Side-chain replacements in a minibinder against an AbiEi antitoxin

The target was the Actinomyces transcriptional regulator AbiEi, the antitoxin of a type IV toxin-antitoxin system.

Target sequence, possibly a single domain: MNAAQPGPARLTSPPAPVIVITKETATLDNGPRHPERIDGLIRIASGIYTEAASWGTMAPRERHEVLIEAVRRIEQGTILIGASAAIAYGLPIVGMRLGRVEALRVSGQRSATTLLHRRHREGLTGISENQGLLLSSVADTVIDIARWGGLIPGVCAMDAALHEELCVWEEIQEALERLPAGSRGVRTARTALGLADKRSESPGESVSRVRQWQGRLPRPVLQYVLDVGGRVIRVDFFWAQINLVGEYDGRIKYDAASFGKDPRAVLLDEKDRQNDLEDLYGVKVRRWRWADAWYHDGAAMIERLVRAGLEQMPAPWPLRA

Starting minibinder, 63 residues: DESLRFYKKQLDKMAQFFRRRGQLEQFLRDLREEAKETTNREYRRFLRSFAREVEREIRRRRR

All structures and binding effects described here were computed, and they remain to be confirmed by experiment.

The first mutant, Gln10Met in binder helix 1, ranked better than the starting design. Glutamine had rested against target Pro218 and hydrogen-bonded to target Gln241, whereas methionine packed against both, suggesting that a flexible nonpolar chain suited this site. Binder Phe6 gained contact with target Glu311, binder Tyr7 shifted from target Pro318 to Met313, and binder Thr38 and Thr39 lost their hydrogen bonds to target Arg320. This mutant became the parent sequence.

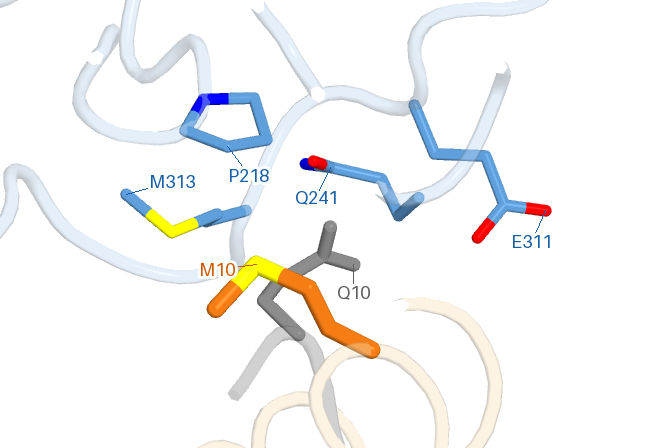
Gln10Met with target Pro218, Gln241, Glu311 and Met313, showing the old side chain in gray, the new one in orange and target residues in blue. Each close-up shows one of several predicted models, with close polar atoms joined by dashes; a bond that most other predictions lack is treated as absent in the text.

Phe6Asn, also in helix 1, ranked far worse than the parent sequence. The phenyl ring had lain along target residues Glu311 to Pro314, and with asparagine the binder could not be placed reliably. A small polar amide probably could not cover that stretch.

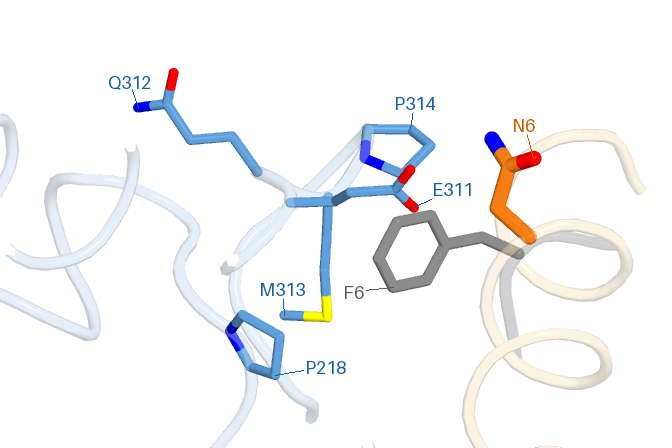
Phe6Asn laid onto the parent pose, with target Pro218 and Glu311 to Pro314.

Predicted affinity was much lower for the neighboring replacement Tyr7Trp. Tyrosine had contacted target Met313, while the mutant had no dependable binding mode. Since both residues are aromatic, the larger ring or the missing hydroxyl may have been responsible.

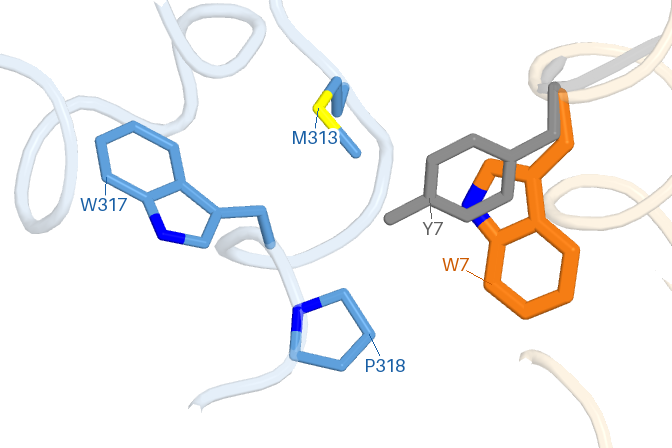
Tyr7Trp with target Met313, Trp317 and Pro318.

Phe17Met, farther along helix 1, was strongly disfavored by the calculation. Phenylalanine had sat against target Phe238, Ala240 and Asn243, and methionine left the binder's position uncertain. Hydrophobicity alone apparently did not substitute for a flat, rigid ring.

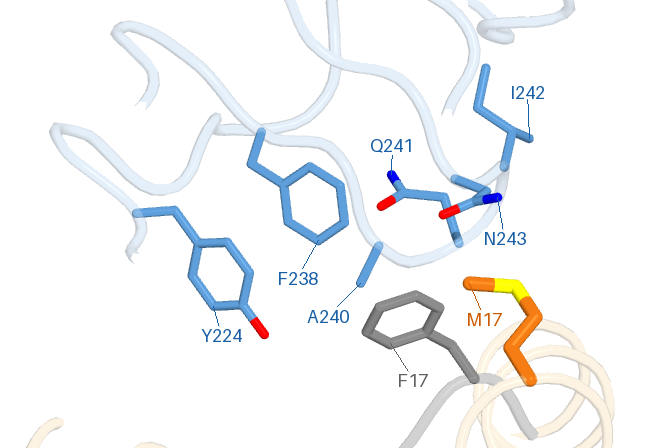
Phe17Met laid onto the parent pose, near target Phe238, Ala240 and Asn243.

Met10His gave a far poorer predicted binder. Methionine's packing against target Pro218 and Gln241 gave way to a poorly defined complex. Histidine may have been too stiff for a site that had accommodated the flexible chains of both glutamine and methionine.

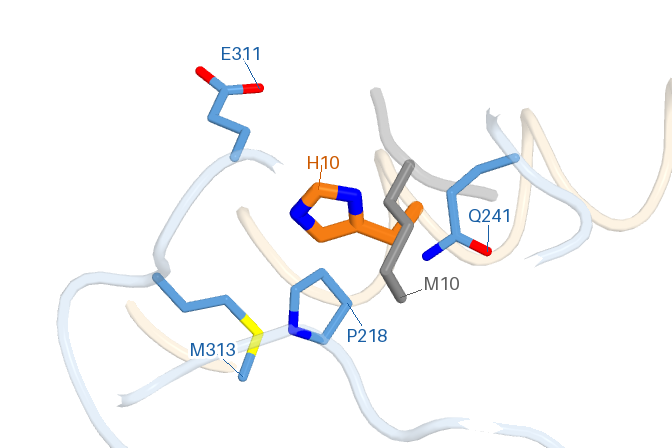
Met10His with target Pro218, Gln241, Glu311 and Met313.

Phe18Tyr in helix 1 ranked worse and was not kept. Either ring contacted target Ala240, and binder Thr39 gained a contact with target Ala321. These contacts did not explain the decline.

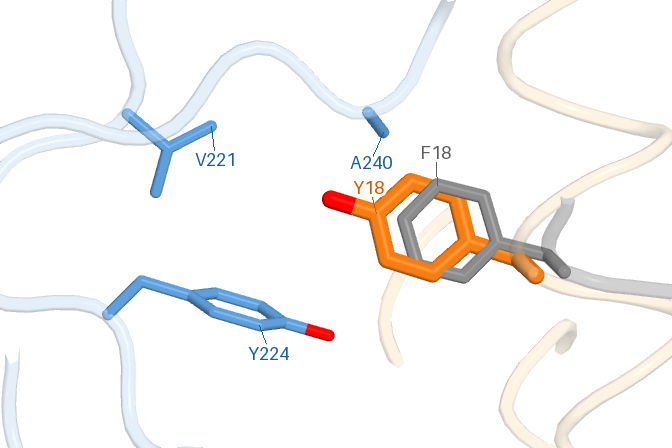
Phe18Tyr with target Val221, Tyr224 and Ala240.

With Glu34Gln in binder helix 2, predicted affinity was far lower. Glutamate had formed a salt bridge with target Arg219, and no reliable complex emerged with glutamine. Because the two side chains are similar in size, the result pointed to a need for the negative charge.

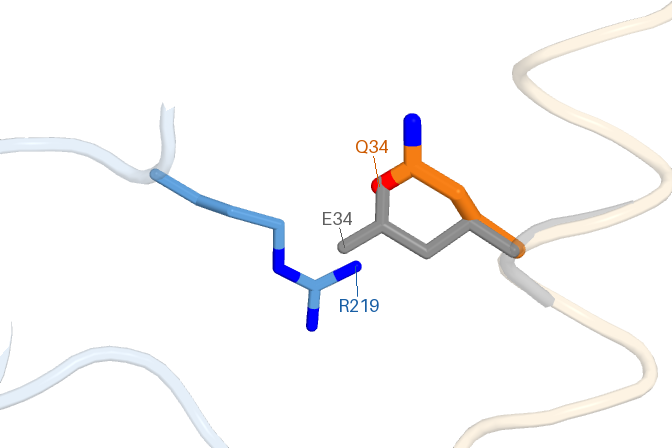
Glu34Gln laid onto the parent pose, with target Arg219.

Arg21Phe in helix 1 was favored by the calculation. Arginine had only grazed target Leu226, Val228, Asn243 and Tyr281, whereas phenylalanine settled against Tyr281. This largely nonpolar patch plausibly suited an aromatic ring better than a charged group. The parent sequence now carried Gln10Met + Arg21Phe.

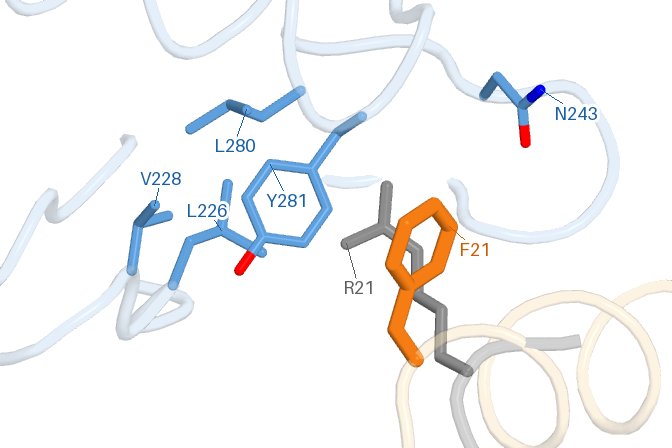
Arg21Phe with target Leu226, Val228, Asn243, Leu280 and Tyr281.

Phe17Val ranked far below the new parent sequence. With the ring that had met target Phe238, Ala240 and Asn243 removed, the binder found no convincing placement. Valine was probably too short to span these residues, and its branching near the backbone is generally unfavorable in a helix.

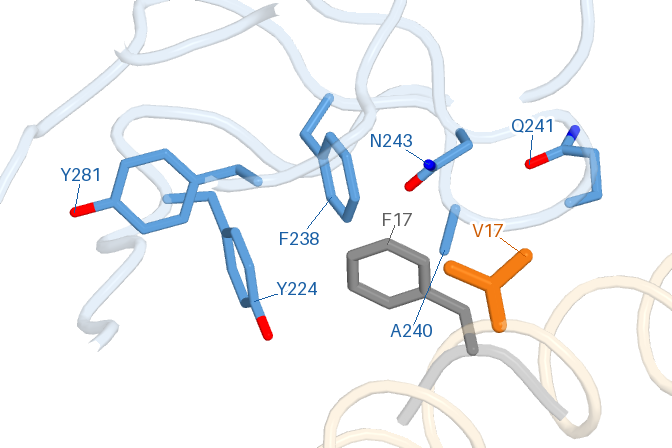
Phe17Val near target Phe238, Ala240 and Asn243.

Ser3Tyr, near the start of helix 1, was a much poorer predicted binder. Serine had scarcely reached target Pro314, while tyrosine contacted target Met313, Ala315 and Pro318. However, binder Phe6 lost its contacts with target Pro218 and Gln312, so the added bulk may have displaced more valuable packing.

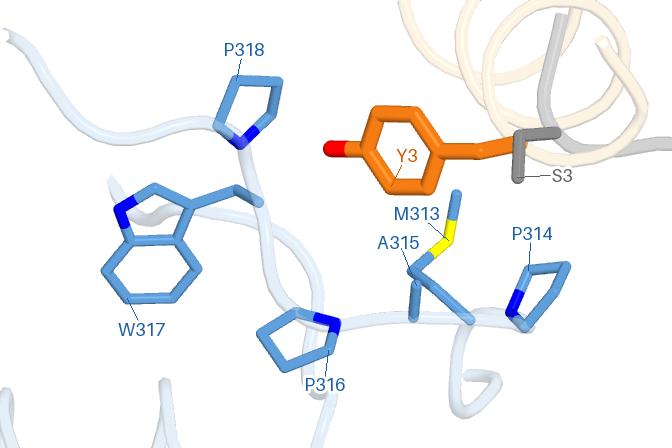
Ser3Tyr with target residues Met313 to Pro318.

The calculation strongly disfavored Gln23Ser in helix 2. Glutamine had hydrogen-bonded to target Tyr224, and the serine mutant could not be positioned with confidence. Serine can also form hydrogen bonds, but it may have lacked the reach.

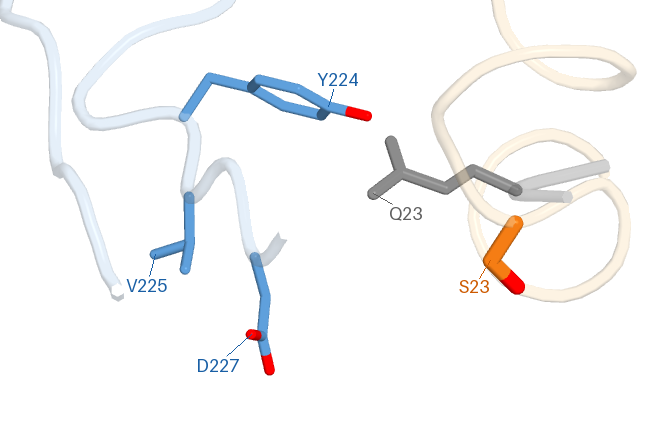
Gln23Ser with target Tyr224, Val225 and Asp227.

Phe18Tyr, made this time in the parent sequence containing Phe21, ranked better. Both the old and new rings contacted target Tyr224 and Ala240, and binder Phe6 lost contact with target Pro218, so the contacts offered no clear cause for the gain. The two backgrounds in which this replacement was tried differed only at binder position 21, about one helical turn away, which suggested that the value of the hydroxyl depended on that neighbor. Tyr18 was carried forward.

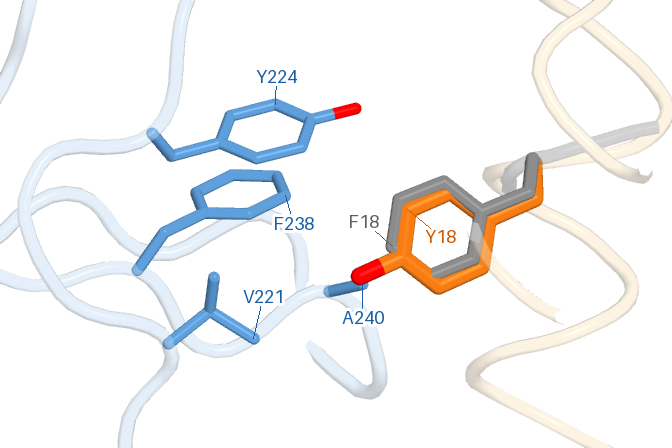
Phe18Tyr with target Val221, Tyr224, Phe238 and Ala240.

Met14Gln in helix 1 had a much lower predicted affinity. Methionine had packed against target Ala240 and Gln241, whereas glutamine yielded no trustworthy arrangement. The chains are of similar length, so the likely cost was burying a polar amide against the alanine.

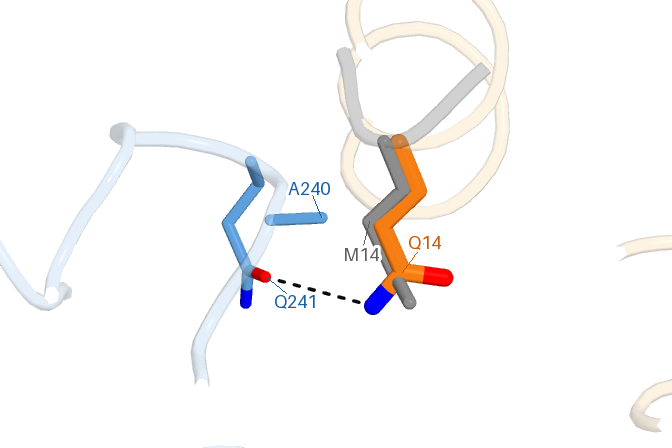
Met14Gln with target Ala240 and Gln241.

Phe21Asn ranked far worse. Asparagine only brushed target Tyr281, against which the phenyl ring had packed. A new salt bridge between binder Glu37 and target Arg219 apparently did not make up for the lost aromatic contact.

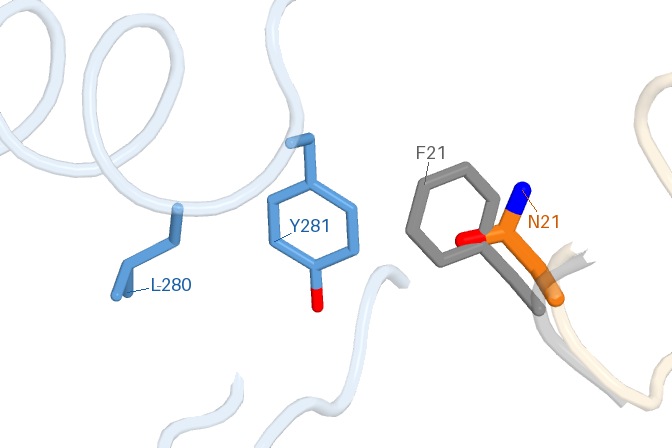
Phe21Asn with target Leu280 and Tyr281.

Phe17Ile produced a far poorer predicted binder. The parent's contacts with target Phe238, Ala240 and Asn243 again gave way to an uncertain complex. Together with the methionine and valine mutants, this suggested that the site needed the breadth of an aromatic ring.

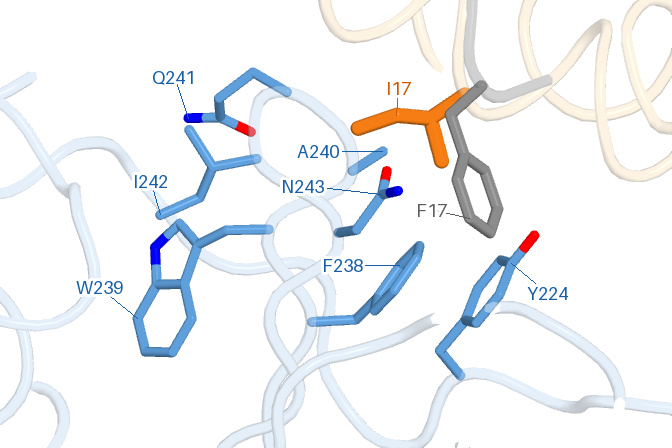
Phe17Ile laid onto the parent pose, near target Phe238, Ala240 and Asn243.

Phe21Gln was heavily disfavored by the calculation. The packing against target Tyr281 disappeared, and glutamine made no consistent contact with the target. Arginine, asparagine and glutamine had thus all ranked below phenylalanine, consistent with a preference for nonpolar surface here.

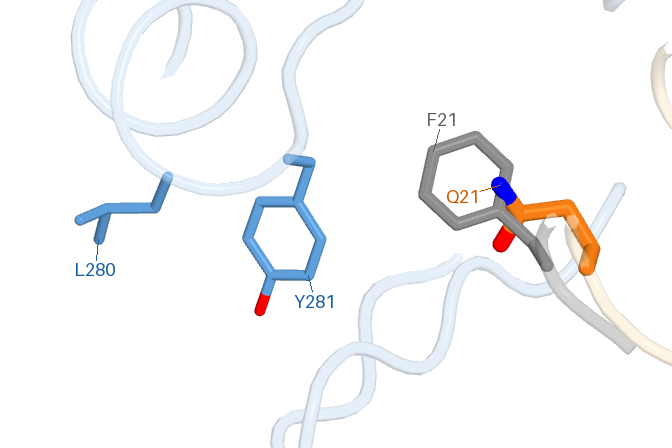
Phe21Gln with target Leu280 and Tyr281.

Predicted affinity was higher with Thr39Gly, in the binder loop between helices 2 and 3. Threonine had rested against target Ala321, whereas glycine formed a backbone-to-backbone hydrogen bond with target Leu319. Glycine's conformational freedom may have let the loop align with the end of the target chain. The replacement was kept.

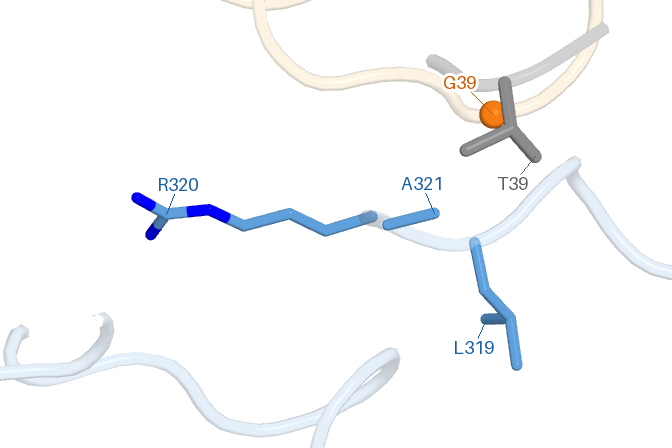
Thr39Gly with target Leu319, Arg320 and Ala321.

The best design overall was Gln10Met + Phe18Tyr + Arg21Phe + Thr39Gly. It ranked far better than the starting design, and its interface was predicted with confidence.

Final sequence: DESLRFYKKMLDKMAQFYRRFGQLEQFLRDLREEAKETGNREYRRFLRSFAREVEREIRRRRR

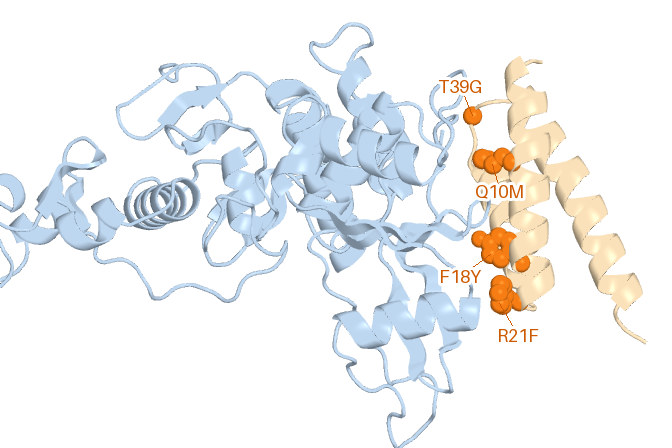
The final complex, with the target in pale blue, the binder in pale orange and the side chains that differ from the start as orange spheres.

The predictions favored a binder whose first helix presented an aromatic and nonpolar face to the target. Binder Phe6 covered target Glu311 to Pro314, binder Tyr7 met target Met313, binder Phe17 lay on target Phe238, Ala240 and Asn243, and binder Phe21 engaged target Tyr281. Flexible methionines were preferred at binder positions 10 and 14, against target Pro218, Ala240 and Gln241. Tyrosine at binder position 18 was favored only alongside Phe21. Beyond that helix, the calculation preferred an acidic residue at position 34, opposite target Arg219, and glycine at position 39, paired with the backbone of target Leu319. Glutamine was preferred to serine at binder position 23, although its hydrogen bond was not among the final contacts.

The predictions argued against polar replacements at binder positions 6, 10, 14 and 21, aliphatic side chains at position 17, loss of the charge at position 34, and the added bulk of tyrosine at position 3 or tryptophan at position 7. Extra contacts did not ensure a higher predicted affinity when they came at the expense of the existing aromatic packing.